# Editing a nanobody against a RelE/ParE family toxin

The target is a toxin-antitoxin system toxin of the RelE/ParE family, from an unclassified Rhizobium.

Target sequence: MKLAVKPAARDDMLLQLSYLAERGGEELGLRFLHAAEQSFVRLLEYPNSGTPTTFGNSKLAGIRSWPVPGFEDIRAYYTVENGSVTILRVLHGRRNVVGILGGN

Starting nanobody, numbered sequentially along the chain: QVQLVESGGRLVQTGGSLRLSCAASGDSISKYNMGWFRQAPGKEREFVAAIFSKLGIPYYADSVAGRFTISRDNAKNTVALQMNSLKPEDTAIYYCAAVPPKYKLSEDSYWGQGTQVTVSS

Predicted starting complex, target first:
Amino acid sequence: MKLAVKPAARDDMLLQLSYLAERGGEELGLRFLHAAEQSFVRLLEYPNSGTPTTFGNSKLAGIRSWPVPGFEDIRAYYTVENGSVTILRVLHGRRNVVGILGGN
Amino acid sequence: QVQLVESGGRLVQTGGSLRLSCAASGDSISKYNMGWFRQAPGKEREFVAAIFSKLGIPYYADSVAGRFTISRDNAKNTVALQMNSLKPEDTAIYYCAAVPPKYKLSEDSYWGQGTQVTVSS
């Protein structure tokens, strides 16, 4: 099982790192990166562990989400295809997930 | 417990290159996500680069992306930061950090004492 991280997901992670480091210090930002890695490793081992995205939007079919441990308001949104786990986004909350994932 | 010592900081001219090294002792860096931070005079410390312990994925601040490269050498127990196309804005004390294997807030990250990089016009 291979991992792919989309550019948008990398940008999301840098934004979360910067936000956390500014508000809680550099240590908190580094802890977020560690927790995110643990999430990605788990998804490579158990790709179907994430919650299916079920916002009633067929454009989101096949997308799953998984919380970052210790940062439960932040979720990784991903797909599983052809032996690869692809991280699409890493977003705080899910209020506009349909707009973010479906419109771009 | 890991101890970190940075080296390689010096004066260089704009456009130059410099390689920083972070030597670890007391524990293996293979257990840690490793990072570089920097602090310019009168500014808050800021993120520069990090590299995952298992997946080896690097992350860079926008201000250094494309110019800096982080790498780790688990056999030598070192982390490096290759800095190319240096600008005066890169002038800072550069710190190496190791995130503990656990993400709990009660466990501190380990920090080096820093190495000074100065980029002249």

Every structure and binding effect described here, however plausible, is a computed prediction and not a measurement.

## 1. Asn33Thr and Glu107Tyr

The nanobody's Asn33, in CDR1, rests against the target's His34, while Glu107, in CDR3, hydrogen-bonds through its backbone to the target's Arg31. With both replaced, the design ranks worse, and the starting sequence remains the incumbent. The variant has no reliably modelled pose, so contacts cannot show which edit is responsible.

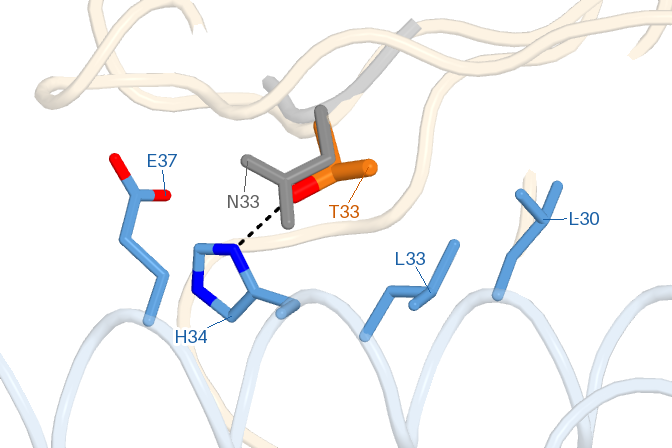
Asn33Thr beside target Leu30, Leu33, His34 and Glu37, with the old side chain gray, the new one orange and target residues blue. Here and below, any dashes link polar atoms that lie close in one sampled model; some don't hold up in repeat predictions, and the text doesn't count them.

## 2. Val99Gly, Ser106Arg and Glu107Tyr

In CDR3, Val99 packs against target Leu30 and His34, Ser106 grazes target Arg31, and Glu107 has its backbone bond to that arginine. Computed binding goes down sharply, and the pose is again uncertain. Adding a positive charge and removing a negative one near Arg31 could be unfavorable, though this is conjecture.

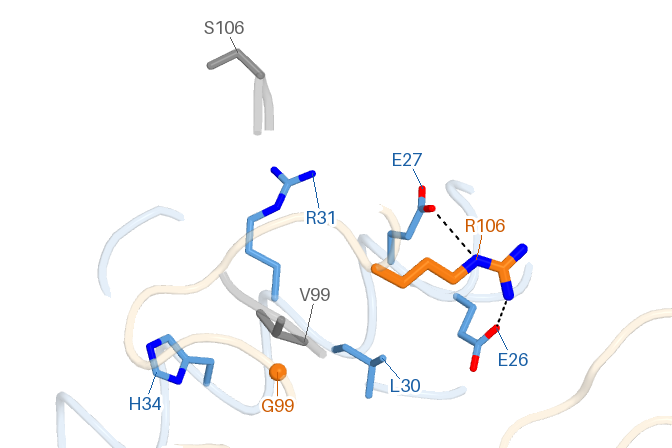
Val99Gly and Ser106Arg with target Glu26, Glu27, Leu30, Arg31 and His34.

## 3. Ser53Gly, Ile57Thr and Asp108Glu

Ser53, in CDR2, bonds to target Glu37 through both backbone and hydroxyl. Nearby Ile57 brushes target Leu3, Val5 and Arg10, and CDR3's Asp108 lies close to the like charge of target Glu27. The variant ranks far worse. Without a dependable model of the complex, the loss cannot be traced to any one edit.

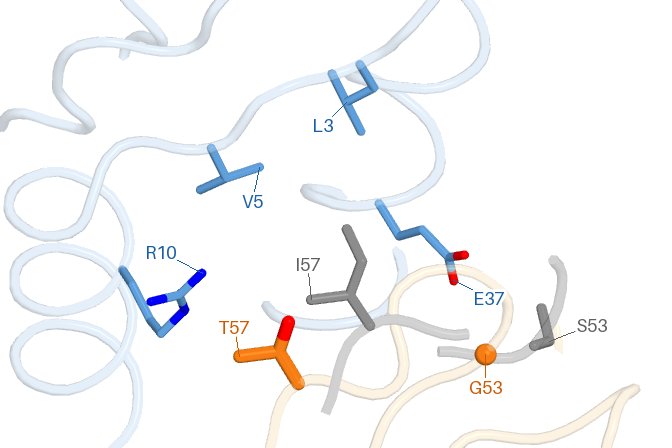
Ile57Thr and Ser53Gly with target Leu3, Val5, Arg10 and Glu37.

## 4. Pro101Glu and Glu107Tyr

These CDR3 residues both bond through their backbones, Pro101 to target His34 and Glu107 to target Arg31. The pair of edits is expected to reduce affinity, and no convincing pose emerges. Glu107Tyr has now appeared in three lower-ranked variants, which makes it a suspect, although it always has company.

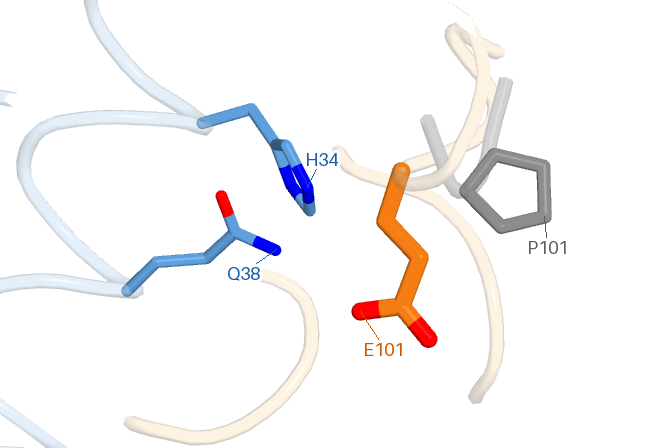
Pro101Glu with target His34 and Gln38.

## 5. Lys54Arg, Glu107Met and Asp108Tyr

The backbone of CDR2's Lys54 bonds to target Glu37. In CDR3, Glu107 bonds to target Arg31 and Asp108 sits near target Glu27. Computed binding drops steeply, so the starting design stays. The nanobody cannot be placed with confidence, but this variant, too, gives up the acid at 107.

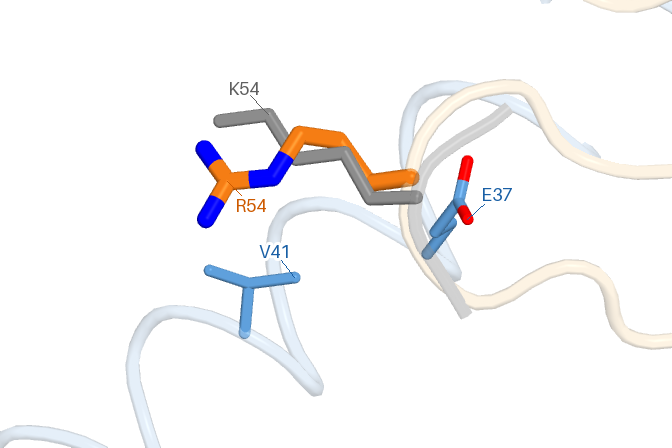
Lys54Arg with target Glu37 and Val41.

## 6. Asn33Thr and Ser53Ala

Asn33 leans on target His34, and Ser53 offers its backbone and hydroxyl to target Glu37. This combination ranks better and becomes the incumbent.

Thr33 hydrogen-bonds to His34 and packs against both it and target Leu30. Threonine carries a hydroxyl and a methyl group, which plausibly suits this partly polar, partly greasy patch. Ala53 keeps the backbone bond to Glu37, so the serine hydroxyl appears dispensable. Framework Phe47 loses its packing on target Leu14. Since Asn33Thr also appeared in trial 1, suspicion there shifts further toward Glu107Tyr.

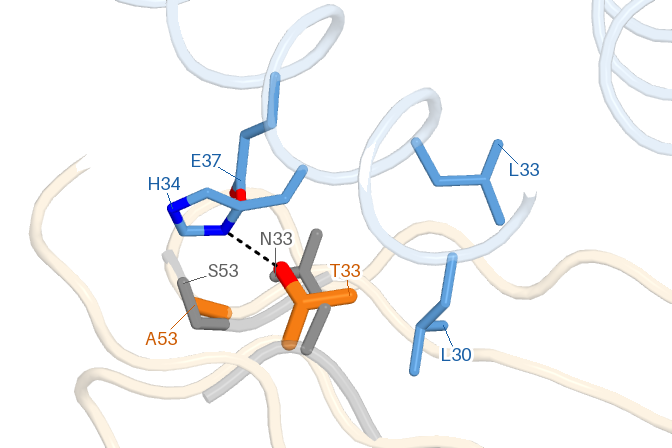
Asn33Thr and Ser53Ala with target Leu30, Leu33, His34 and Glu37.

## 7. Phe52Gly, Val99Gly and Pro101Glu

CDR2's Phe52 lies against target Leu33, Glu37 and Phe40. In CDR3, Val99 covers target Leu30 and His34, and Pro101 has a backbone bond to His34. Computed binding goes up, and all three edits are carried forward.

The new residues make only glancing contact, and framework Arg45 stops packing on target Glu26. The gains appear elsewhere in CDR2, where the Gly56 backbone now bonds to Glu37 and Ile57 packs on Phe40. Removing the ring at 52 may let the loop settle closer to the target helix, though the edits are not tested separately.

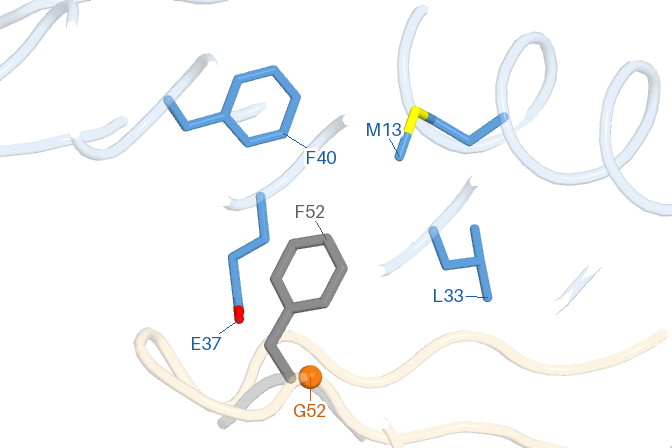
Phe52Gly with target Met13, Leu33, Glu37 and Phe40.

## 8. Lys31Asn and Leu55Tyr

The nanobody's Lys31, in CDR1, only skims target His34. Leu55, in CDR2, bonds to target Glu37 through its backbone and nestles against Glu37, Phe40 and Val41. The result ranks worse than the incumbent.

Asn31 is just as peripheral as the lysine. Tyr55 keeps the backbone bond and the Val41 contact, but packs on target Leu3 and Leu44 in place of Glu37 and Phe40. The longer, flat side chain may fit this hollow less well. Arg45 also loses a salt bridge to target Glu26.

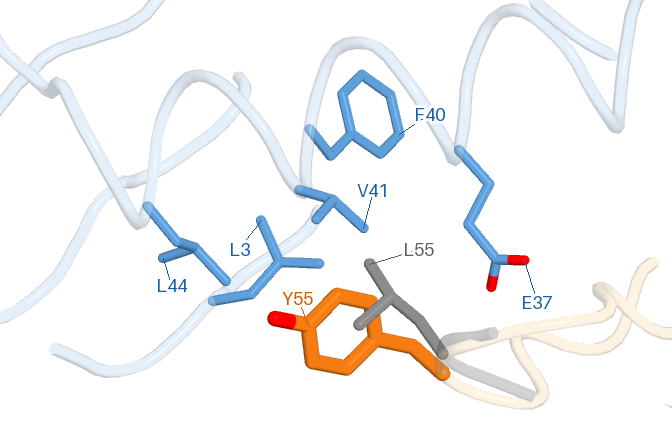
Leu55Tyr with target Leu3, Glu37, Phe40, Val41 and Leu44.

## 9. Gly52Phe, Leu55Thr and Gly99Val

Gly52 and Gly99 have only faint contact with target Glu37 and Leu30, respectively, whereas Leu55 packs on target Glu37, Phe40 and Val41. These edits are expected to reduce affinity greatly and are dropped.

Phe52 and Val99 recover their earlier packing, and Thr55 adds a side-chain bond to Glu37. But Thr55 leaves Phe40 and Val41, packing only on target Leu3. The Gly56 bond to Glu37 also disappears, as does Ile57's contact with Phe40. Despite other new contacts, bulk at 52 and a small polar residue at 55 probably spoil the fit of CDR2.

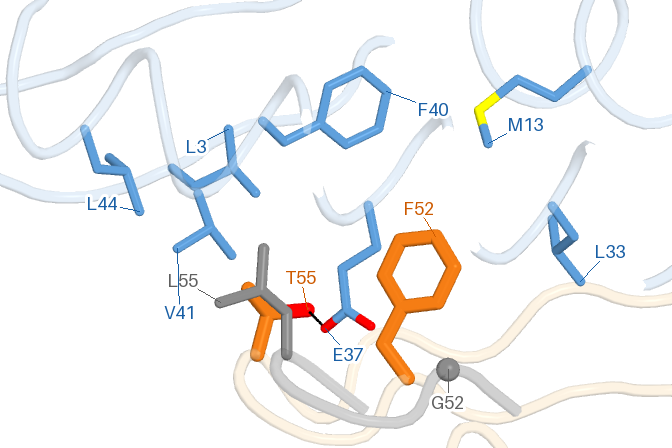
Leu55Thr and Gly52Phe with target Leu3, Met13, Leu33, Glu37, Phe40, Val41 and Leu44.

## 10. Gly99Asp and Ser109Lys

In CDR3, Gly99 just reaches target Leu30, and Ser109 packs on target Glu27. Computed binding is about unchanged, and the incumbent stays.

Asp99 packs on Leu30 and target Arg31, forming a salt bridge with the arginine and a hydrogen bond to its backbone. Lys109 largely loses touch with Glu27. The effects may cancel, or the salt bridge may barely repay the cost of stripping water from its charges.

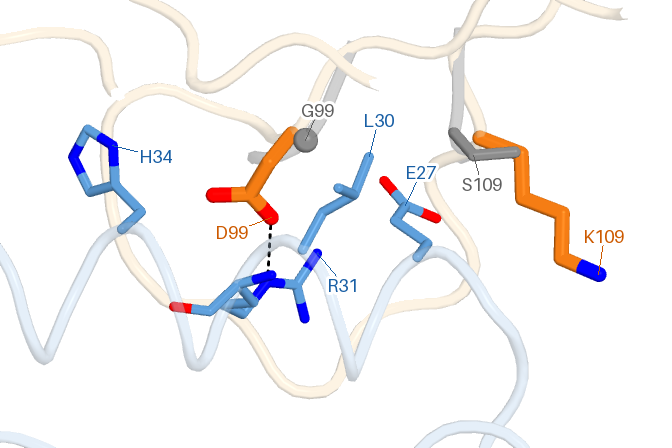
Gly99Asp and Ser109Lys with target Glu27, Leu30, Arg31 and His34.

## 11. Pro100Gly and Leu105Gly

Pro100 presses against target Arg31, which Leu105 now only grazes. Trimming both CDR3 residues is expected to enhance affinity, and this design takes over as the incumbent.

Gly100 lightly touches Arg31 and target His34, and Gly105 has no persistent contact. Elsewhere, Thr33 gains a backbone bond to His34 and Arg45 packs on target Glu26 again, while Leu55 slips off target Phe40. A more flexible, less bulky CDR3 may allow CDR1 to seat better.

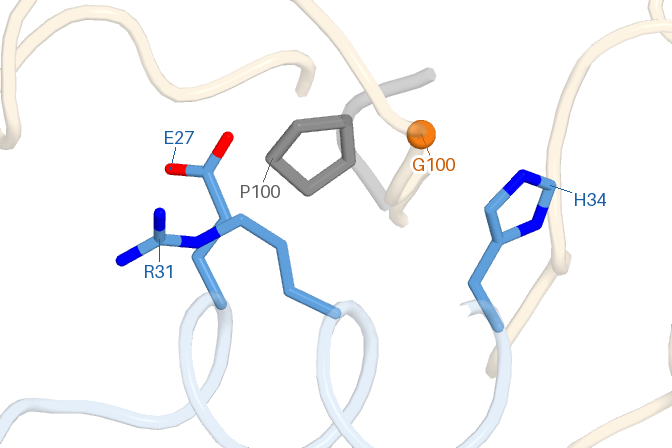
Pro100Gly with target Glu27, Arg31 and His34.

## 12. Ala53Ser and Asp108Tyr

Ala53 holds a backbone bond to target Glu37, and Asp108 by now has no lasting contact. The variant ranks about level with the incumbent and is not kept.

Ser53 makes the same backbone bond, and Tyr108 stays clear of the target. Glu107 gains a salt bridge to target Arg31, while Arg45 loses its packing on target Glu26. Either small residue seems acceptable at 53, which hints that Thr33 supplied the gain in trial 6.

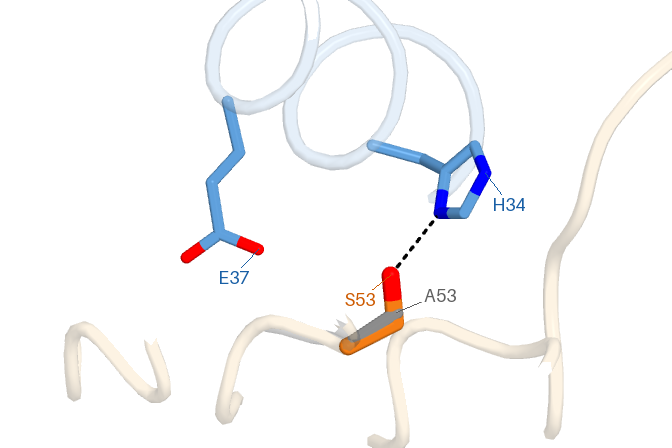
Ala53Ser with target His34 and Glu37.

## 13. Thr33Asn and Lys104Glu

Thr33 packs on target His34 and bonds to it through backbone and side chain. CDR3's Lys104 has no stable partner on the target. Computed binding goes down by a wide margin, and no trustworthy pose remains. Losing threonine's hold on His34 is the likelier cause, although the charge reversal could contribute.

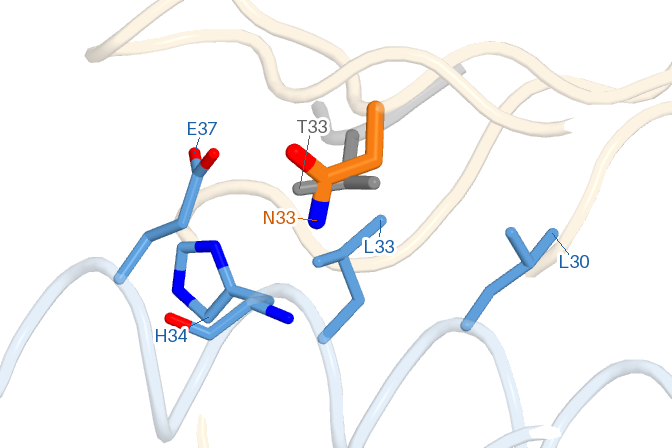
Thr33Asn with target Leu30, Leu33, His34 and Glu37.

## 14. Thr33Ile and Ala53Leu

Thr33 hydrogen-bonds to target His34, and Ala53 meets target Glu37 through its backbone. With larger hydrophobic residues at both sites, the design ranks worse.

Ile33 packs on target Leu33 and His34 but makes no hydrogen bonds to them. Leu53 keeps its backbone bond and adds packing on His34 and Glu37, yet Gly56 loses its bond to Glu37. The extra bulk probably disturbs these polar contacts, and a new salt bridge from Asp108 to target Arg31 does not compensate.

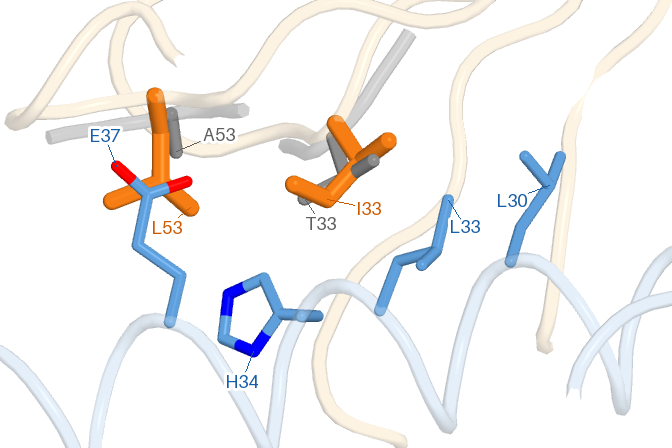
Thr33Ile and Ala53Leu with target Leu30, Leu33, His34 and Glu37.

## 15. Thr33Asn and Ala53Ser

These edits restore the starting residues at the positions contacting target His34 and Glu37, respectively. The design ranks far worse, and its pose is unresolved. Ala53Ser was tolerated in trial 12, while Thr33Asn also accompanied the large loss in trial 13, so the evidence points to position 33.

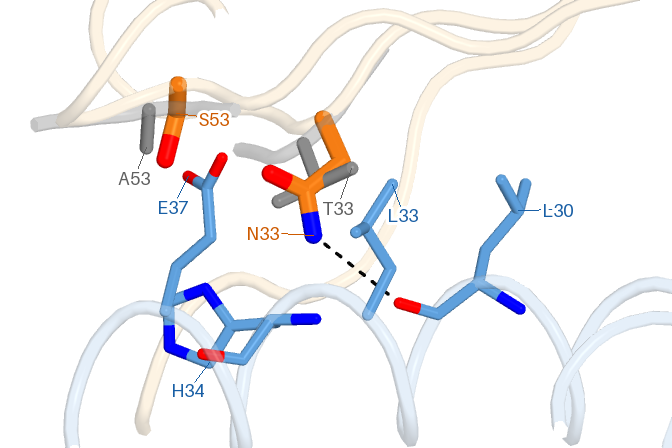
Thr33Asn and Ala53Ser with target Leu30, Leu33, His34 and Glu37.

## 16. Tyr32Phe and Pro58Thr

CDR1's Tyr32 brushes target His34, and CDR2's Pro58 bonds through its backbone to target Arg10. Computed binding goes up, and both edits are kept.

Phe32 and Thr58 make the same contacts as their predecessors. Elsewhere, Leu55 regains target Phe40 and reaches target Leu44, and Glu101 hydrogen-bonds to target Gln38. Replacing the rigid proline may let CDR2 adjust, but a contribution from Phe32 cannot be excluded.

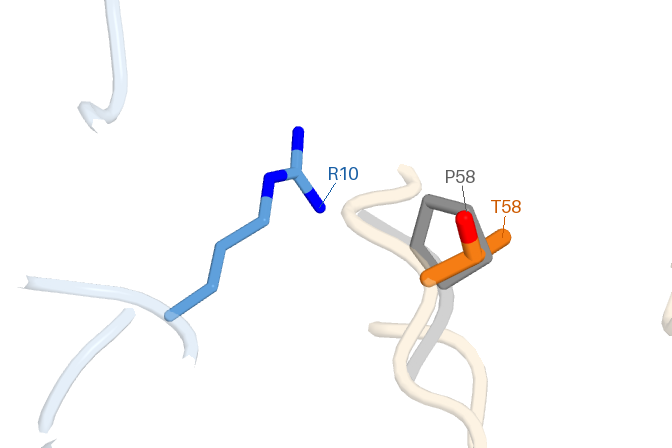
Pro58Thr with target Arg10.

## The final design and what the target wants

The design from trial 16 is the best overall. It ranks far better than the start and has a confidently predicted interface. It carries Tyr32Phe, Asn33Thr, Phe52Gly, Ser53Ala, Pro58Thr, Val99Gly, Pro100Gly, Pro101Glu and Leu105Gly.

Final sequence: QVQLVESGGRLVQTGGSLRLSCAASGDSISKFTMGWFRQAPGKEREFVAAIGAKLGITYYADSVAGRFTISRDNAKNTVALQMNSLKPEDTAIYYCAAGGEKYKGSEDSYWGQGTQVTVSS

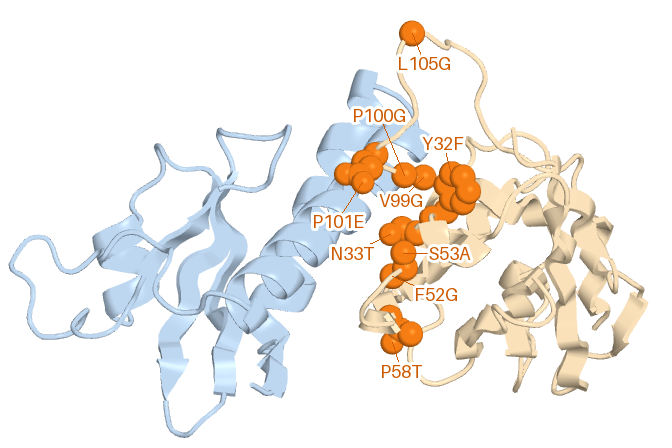
The whole final complex, with the target pale blue, the nanobody pale orange and side chains that differ from the start shown as orange spheres.

The predictions favor a CDR2 that wraps target Glu37 in backbone hydrogen bonds from nanobody residues 53 to 57. That arrangement goes with glycine at 52 and a small residue, alanine or serine, at 53. Leucine at 55 suits the hydrophobic patch of target Phe40, Val41 and Leu44, with Ile57 also against Phe40. In CDR1, threonine is favored at 33, where it both packs on and bonds to target His34.

Around this core, Thr58 bonds to target Arg10, and Tyr59 covers target Met13, Leu14 and Leu33. The framework supplies aromatic packing, with Phe47 on target Leu14 and Leu17, Phe37 on target Glu26 and Leu30, and Trp111 on Glu26, which also pairs with Arg45. CDR3 fares well with glycines at 99, 100 and 105, while Glu101 meets target Gln38 and Ser109 meets target Glu27.

The predictions argue against asparagine or isoleucine at 33, bulk at 52 or 53, tyrosine or threonine at 55 and, more tentatively, replacing Glu107. New salt bridges to target Arg31 bring no net computed gain in the variants that form them. Because every trial combines edits, these preferences for single positions remain inferences.